The target is a DUF1851 domain-containing protein from Cellvibrionales.

Target sequence: MDNEVDIFAPVTDLGKRDALECWRWLVGKKASMCLLTSMGDLFFKRKEGLLNKERVYFLDTGTGEMELAAKSWSTFREMIAAMKDIPGHWFKYRLLLELVDQPLTQGCCYSPIRPPIMGGEYITENYQSISWEVHLDLLGQIYEQLNGLPPGTPIASISLKIEED

Starting minibinder sequence: SRLNPLSPGQIRKAKSQFKARFEELAEAFKKAETLEEVAAIFAAAKQLHEDLMQFIGENPESVKPAKKLSLRIQKLIAPLRLDLSLRMS

Folding the sequences together gives this model.
């Protein structure tokens, strides 16, 4: 049997909402979401610097860290199309392969039940299929509150906002 | 599905009932102190979402007005599951 997996989540309409609303504190107001991985991480682009160059970044929603993915959107598309020079950590491929028995439905991604920063392990038992919007909302709120906190701050101090009508 | 579709008024009433259940669970979560309380709220929130999904399946014309509530319920369920995980560790 072929061991094929979808590395990108089965989502549409990434641009109809501010999917990055809970991440603006990190990615900035000008960031545009490009792609969501099956493991709930994302690629976004933004224009920066005096030359207004559009760069593509990877955001690991499990660590709250971002990194440059490509110097331009066209370079990024070529990297993905050829699957060439892809950093090994982007797609969490080893864990993703273990999740293939739990196919994603439309609009969902795999999301940690407990984020790694709260002691969640990278194992299938700590992952669930949920709405991509719920995933980004929850983790964005968690990492915003953890950002800038002194070491040793109790995790119980995290306050989550349940979205109003 | 149903032989006689629900009227717009009946759909609005059903949605109001689902919304009231959601608000009770959200308030209960704010007040919850024990593992057992959070576990009960989590189970009820999952049941609420399943009931809403069943209602949508039986009444396809209600999908649009129910979409926002479905998302709100899911935004309650994920924090409940996280809270349970933290309490159980």
């Amino acid at each position: 049997m072929d061991n094929e997996v979808d590395i990108f989540a089965p989502v549409t309409d990434l641009g109809k909402r501010d999917a990055l609303e809970c991440w603006r504190w990190l990615v900035g107001k000008k960031a545009s979401m490009c792609l969501l991985t099956s493991m709930g991480d994302l690629f976004f682009k933004r224009k920066e610097g005096l030359l207004n160059k559009e760069r593509v970044y990877f955001l690991d929603t499990g660590t709250g860290e971002m990194e440059l993915a490509a110097k331009s959107w066209s370079t990024f598309r070529e990297m993905i199309a050829a699957m060439k020079d892809i950093p090994g950590h982007w797609f969490k491929y080893r864990l993703l392969l273990e999740l293939v028995d739990q196919p994603l439905t439309q609009g969902c991604c795999y999301s940690p039940i407990r984020p790694p920063i709260m002691g969640g392990e990278y194992i299938t038992e700590n992952y669930q299929s949920i709405s991509w919007e719920v995933h980004l909302d929850l983790l964005g709120q968690i990492y915003e509150q953890l950002n800038g906190l002194p070491p040793g701050t109790p995790i119980a101090s995290i306050s989550l906002k349940i979205e109003e009508d | 599905s149903r032989l006689n579709p629900l009227s717009p008024g009946q759909i609005r009433k059903a949605k109001s009932q689902f919304k009231a259940r959601f608000e009770e669970l959200a308030e209960a979560f704010k007040k919850a102190e024990t593992l057992e309380e959070v576990a009960a709220i989590f189970a009820a929130a999952k049941q609420l979402h399943e009931d809403l999904m069943q209602f949508i399946g039986e009444n396809p014309e209600s999908v649009k007005p129910a979409k926002k509530l479905s998302l709100r319920i899911q935004k309650l369920i994920a924090p409940l599951r996280l809270d349970l995980s933290l309490r159980m560790s």

All structures and binding outcomes here are computational predictions, and none has been measured.

What happens if the binder changes L to Y at position 71, Q to D at 74 and L to M at 86?

Prediction: The modelled interaction gets much weaker. On the binder's third helix, Y71 keeps target E133 and adds V134, D74 remains marginal, and M86 trades target R114 for M118 and I155. These contacts do not explain the loss.

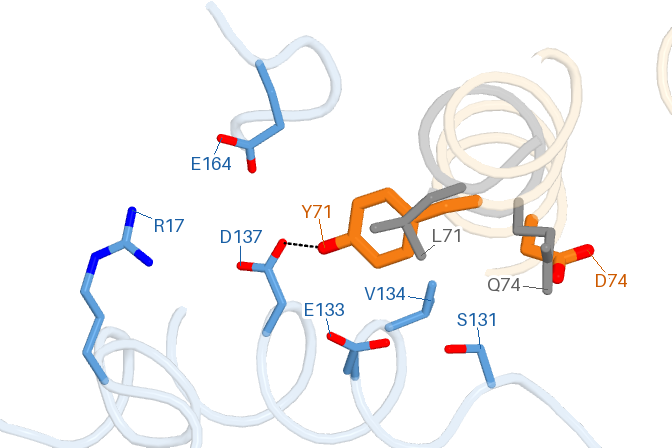
L to Y at 71 and Q to D at 74 near target E133 and V134, with old side chains gray, new ones orange and target residues blue. Here and below, any dashes link polar atoms that lie close in one sampled model; the text goes by what most predictions agree on, which may be fewer bonds.

How about K to W at position 67, Q to L at 74 and R to N at 81?

Prediction: This variant scores far below the start and has no reliable placement on the target. Of the replaced residues, only R81 makes firm contact, lying against target I113 and hydrogen bonding to Q128. A shorter asparagine may not reach them.

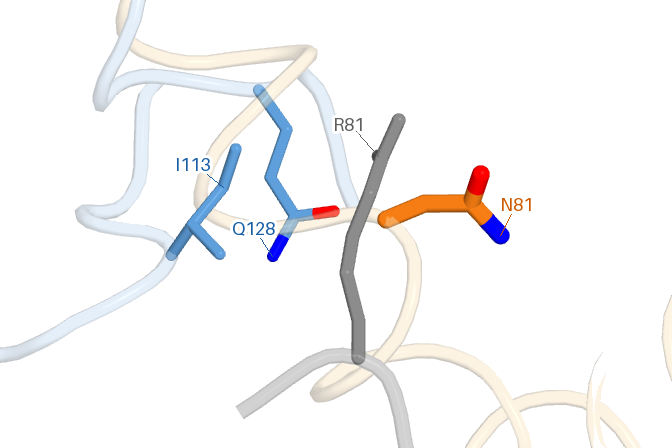
R to N at 81, overlaid on the starting pose beside target I113 and Q128.

What follows from F to W at position 22, K to R at 68 and K to L at 75?

Prediction: The mutations are expected to reduce affinity sharply. Originally, binder F22 rests on target I162, and K75 on target V134 and D137. Leucine removes a positive charge near that aspartate, but the variant's pose is too uncertain to establish a cause.

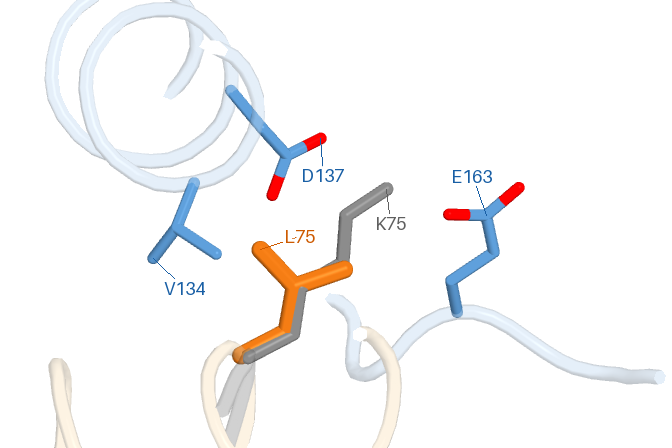
K to L at 75, overlaid on the starting pose near target V134 and D137.

What about K to N at position 68 with L to F at 71?

Prediction: Predicted binding is weaker. Binder position 68 only grazes the target either way, while F71 extends from target E133 to R17 and V134. Both variants with a ring at 71 lose ground, so this largely polar patch may disfavor aromatic bulk.

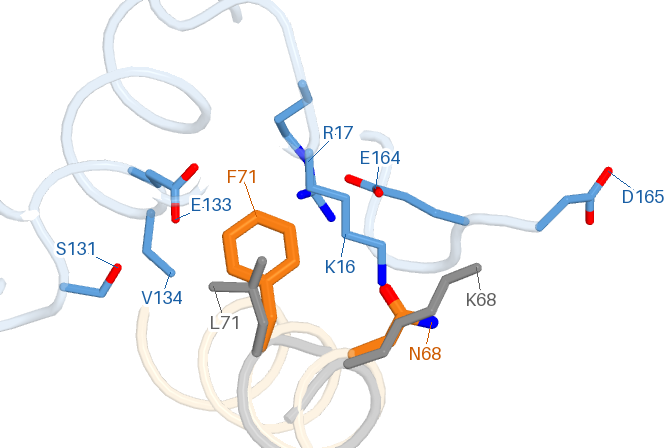
L to F at 71 and K to N at 68, with target R17, E133 and V134.

How does the binder respond to F to I at position 22, P to V at 79 and L to H at 86?

Prediction: Expected affinity is about the same, and the start remains the working design. V79 adds target L138 to proline's contact with L160, but I22 loses target I162 and H86 only brushes target R114. Gains and losses may cancel.

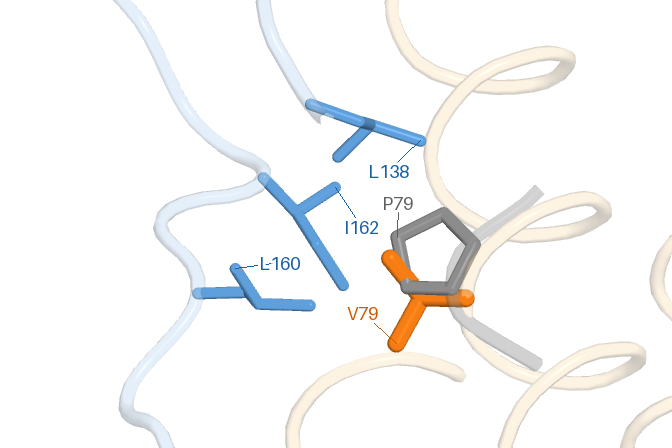
P to V at 79 beside target L138, L160 and I162.

What comes of K to E at position 30, L to N at 71 and P to I at 79?

Prediction: Predicted binding is stronger, and all three mutations enter the working design. Where leucine simply rested on target E133, N71 hydrogen bonds to S131 and E133 and touches V134. I79 reaches beyond target L160 to L138 and I162, a hydrophobic cluster that suits isoleucine. Binder position 30 stays off the interface. No mutation can be credited alone.

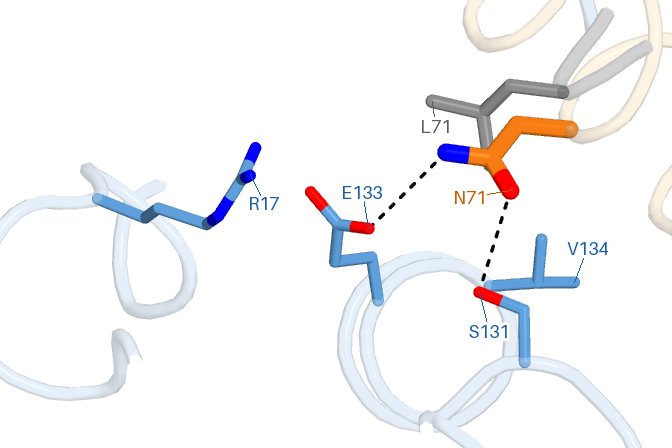
L to N at 71 with target S131, E133 and V134.

What if we now change K to D at position 68, R to K at 81 and L to S at 82?

Prediction: The variant scores far below the working design. D68 makes no lasting contact, and K81 retains target I113 and Q128. S82 exchanges leucine's packing against target R114 and M118 for a hydrogen bond to the I113 backbone, plausibly a poor trade. Binder N71 also loses its bond to target S131.

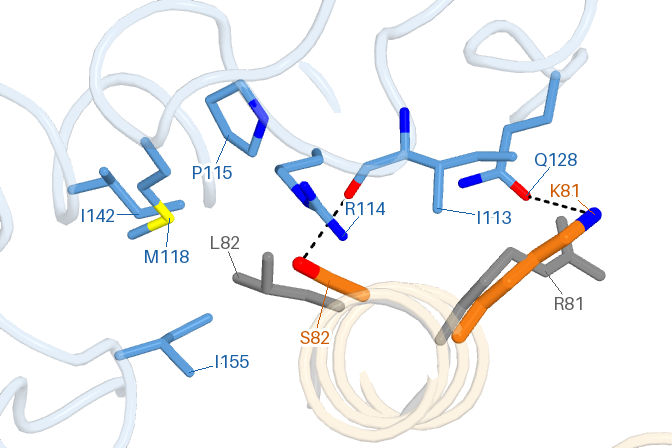
L to S at 82 and R to K at 81 near target I113, R114, M118 and Q128.

Where do K to H at position 67 and K to N at 68 lead?

Prediction: The pair is expected to enhance affinity, and both are carried forward. Binder K67 forms a salt bridge with target E133 but sits near the positive R17. H67 hydrogen bonds to both, and being mostly neutral, it probably relieves that repulsion. N68 has no stable partner, though it may contribute indirectly.

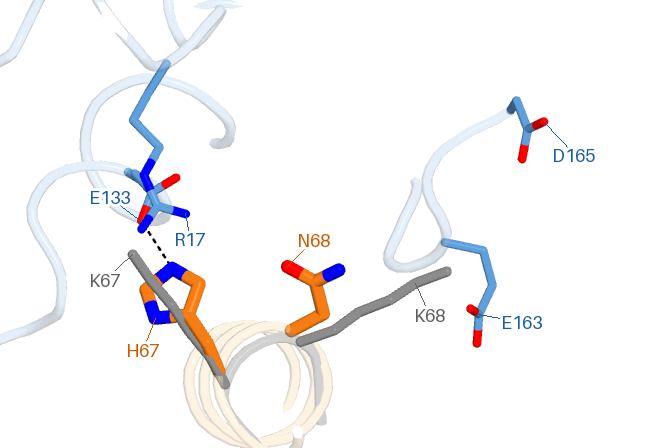
K to H at 67 and K to N at 68, with target R17 and E133.

What is the effect of L to F at position 82 with S to D at 85?

Prediction: Modelled binding is much weaker. F82 leaves target R114, keeps M118 and adds P115, I142 and L160, while D85 turns a hydrogen bond with target R114 into a salt bridge. The contacts look favorable and leave the result unexplained.

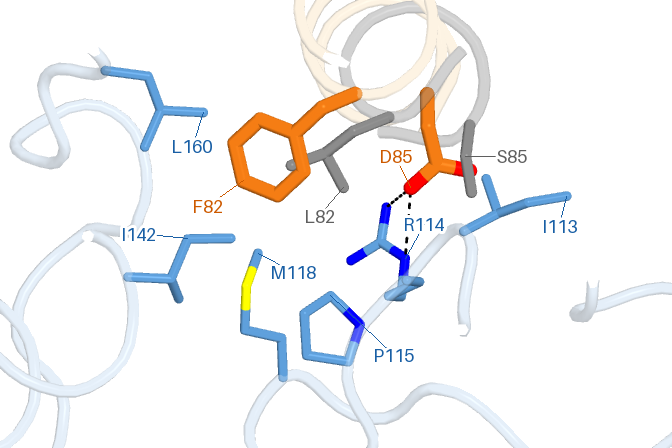
L to F at 82 and S to D at 85 among target R114, P115, M118 and I142.

And E to A at position 24, M to Q at 53 and G to A at 57?

Prediction: The variant scores level with the working design and is not kept. These positions, on the binder's first and second helices, have no stable target contact before or after.

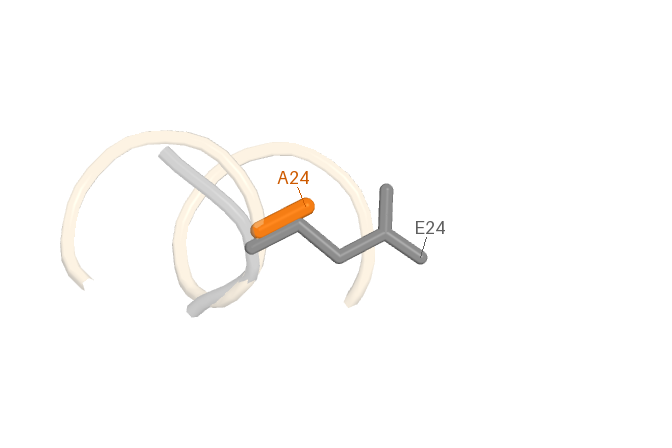
E to A at 24, with no target residue near enough to draw.

What do N to A at position 71 and S to I at 89 do?

Prediction: They are expected to reduce affinity greatly. A71 cannot make asparagine's hydrogen bonds to target S131 and E133, and binder H67 loses its bond to E133 too. At the binder's tip, I89 touches target R114 without serine's hydrogen bond. Losing polar contacts at both ends of the interface may be the cost.

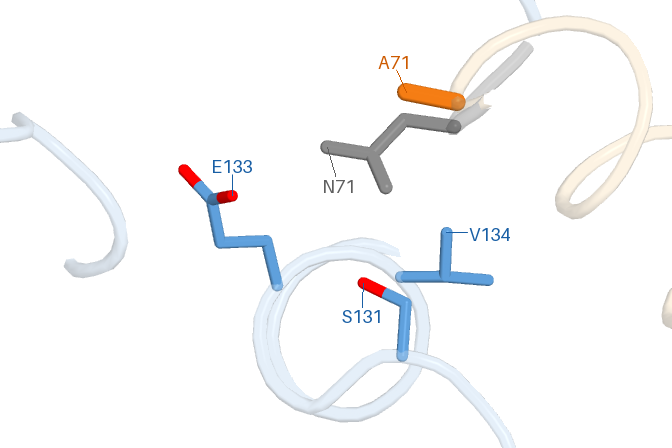
N to A at 71 beside target S131, E133 and V134.

How does a variant fare with F to M at position 22, A to M at 78 and L to E at 86?

Prediction: The modelled interaction gets weaker. M22 keeps target I162, and M78 settles against target Q128, I130 and L138, where alanine hardly reached. E86 leaves target R114 and M118 for P154 and I155, while binder L76 and I79 lose target I162. The lost packing may outweigh the new.

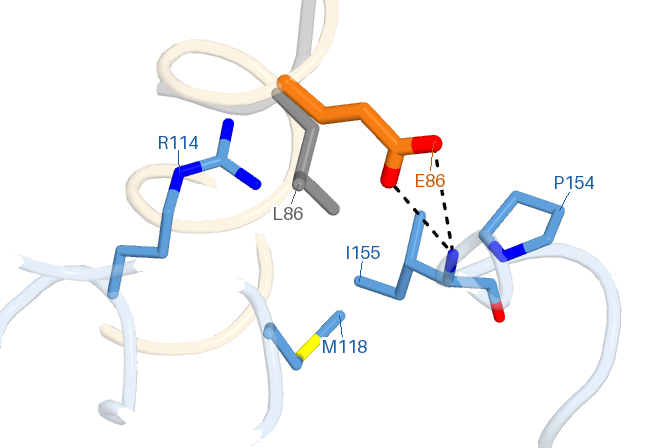
L to E at 86 with target R114, M118, P154 and I155.

What if the mutations are Q to E at position 10, F to L at 22 and I to A at 79?

Prediction: Predicted binding hardly changes, and the working design stands. Position 10 is off the interface, L22 loses target I162, and A79 only skims the hydrophobic cluster. A new hydrogen bond from binder K75 to the backbone of target K161 may compensate.

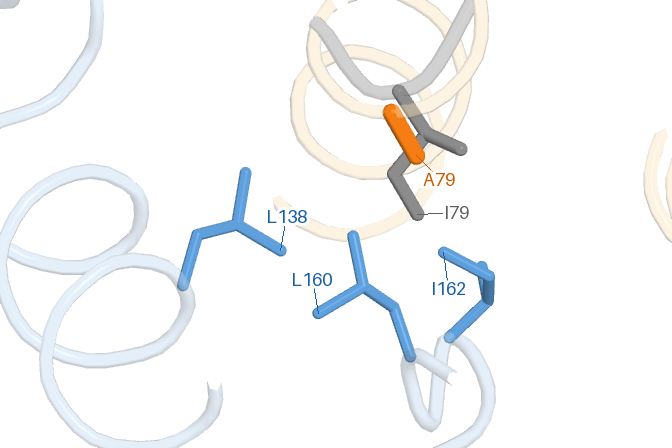
I to A at 79 facing target L138, L160 and I162.

What happens when F to L at position 22 comes with N to L at 71?

Prediction: Expected affinity holds steady, and neither is adopted. Here L22 retains target I162. L71 lies against target E133 without asparagine's hydrogen bonds, so those bonds appear dispensable in this setting, perhaps because leucine offers packing that alanine cannot.

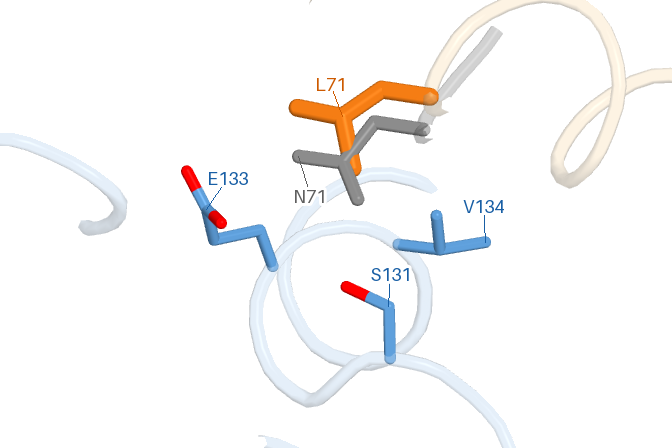
N to L at 71 near target S131, E133 and V134.

How about H to S at position 67 with N to K at 71?

Prediction: This variant scores below the working design. S67 loses histidine's contacts with target R17 and E133. K71 forms a salt bridge to target E133 but gives up S131 and V134. The charge pair apparently cannot replace the wider network.

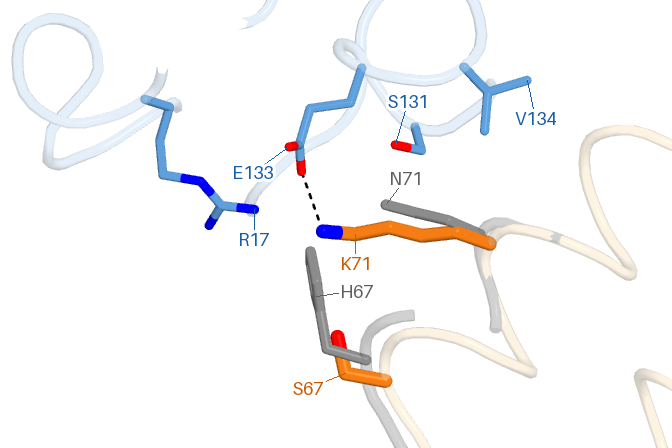
N to K at 71 and H to S at 67, with target R17, S131 and E133.

What results from R to I at position 72, S to T at 85 and S to Q at 89?

Prediction: The modelled interaction is about as strong, so the working design stays. Binder position 72 shifts from target I162 to E163. T85 touches target R114 without serine's hydrogen bonds, while Q89 preserves a bond to it. A new salt bridge from binder K19 to target E163 may offset the loss.

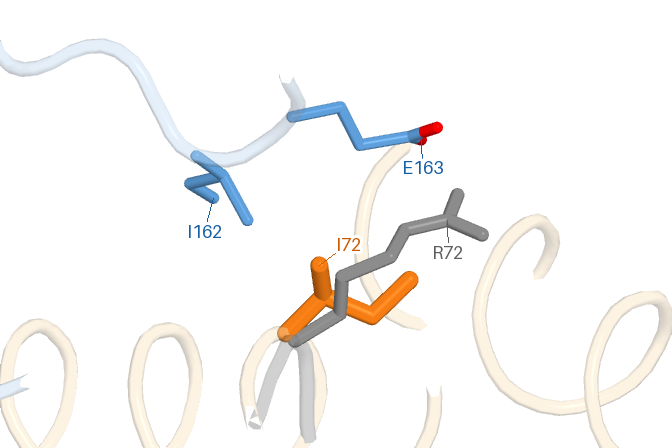
R to I at 72 beside target I162 and E163.

And R to Q at position 72 with R to K at 81?

Prediction: Predicted binding is essentially unchanged, and the pair is not kept. Q72 loosens arginine's contact with target I162, while K81 again preserves target I113 and Q128. Lysine thus seems an unlikely cause of the earlier drop with S82.

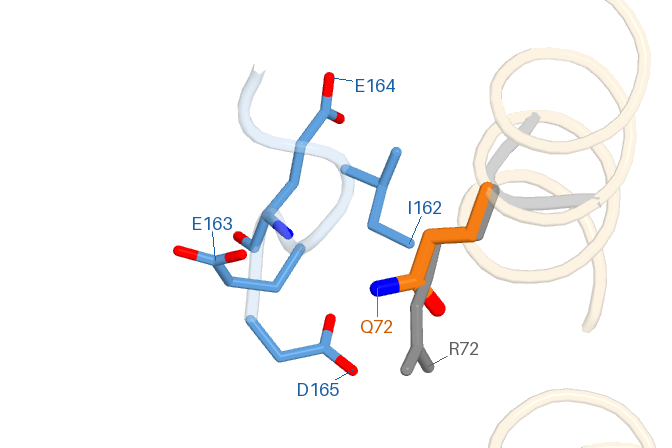
R to Q at 72 near target I162, E163 and E164.

What do we get from H to K at position 67, I to A at 79 and R to K at 81?

Prediction: The combination is expected to reduce affinity. K67 loses the hydrogen bonds to target R17 and E133 and approaches the positive target K16. A79 sheds most hydrophobic contact, and K81 keeps its partners. Since A79 and K81 each appear in variants with unchanged predicted binding, K67 is the likeliest cause, though the effects may combine.

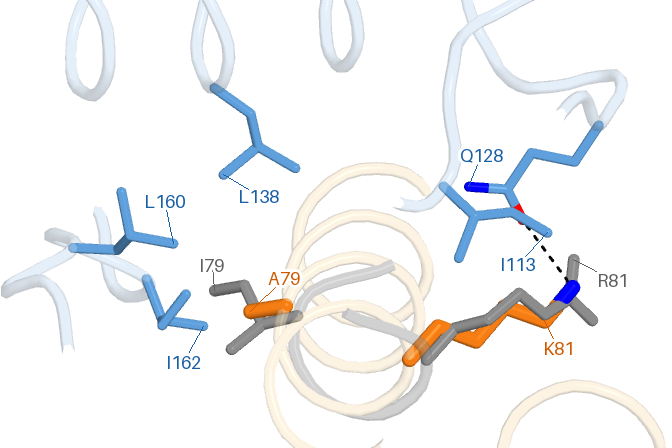
I to A at 79 and R to K at 81, with target I113, Q128, L138 and L160.

The best design overall scores far above the start. It carries K to E at position 30, K to H at 67, K to N at 68, L to N at 71 and P to I at 79.

Final sequence: SRLNPLSPGQIRKAKSQFKARFEELAEAFEKAETLEEVAAIFAAAKQLHEDLMQFIGENPESVKPAHNLSNRIQKLIAILRLDLSLRMS

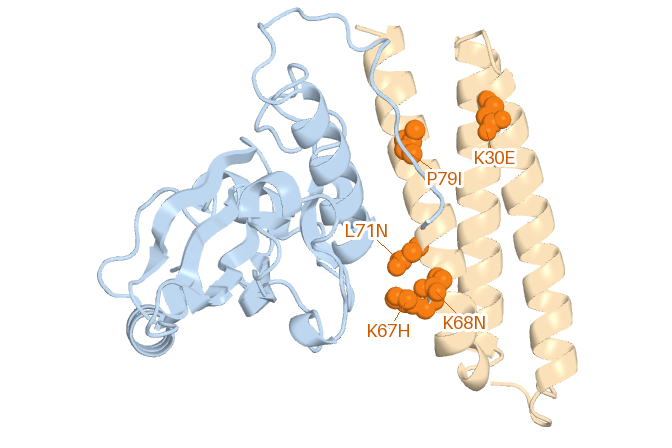
The final complex, with the target pale blue, the binder pale orange and side chains that differ from the start as orange spheres.

The predictions favor a binder that engages this target along its third helix. At one end, they favor largely neutral hydrogen bonding groups: H67 for target R17 and E133, and N71 for target S131 and E133, although leucine at 71 can be tolerated. In the middle, binder K75 pairs with target D137, while hydrophobic F22, L76 and I79 gather around target I162, with some latitude at 22 and 79. Farther along, the predictions favor arginine or lysine at 81 for target I113 and Q128, leucines at 82 and 86 against target R114 and M118, and uncharged polar residues at 85 and 89 beside R114.

The choices to avoid are inferred from variants with several mutations each: lysine or serine at 67, an aromatic residue, alanine or lysine at 71, and serine or phenylalanine at 82. Added contacts alone do not ensure stronger predicted binding.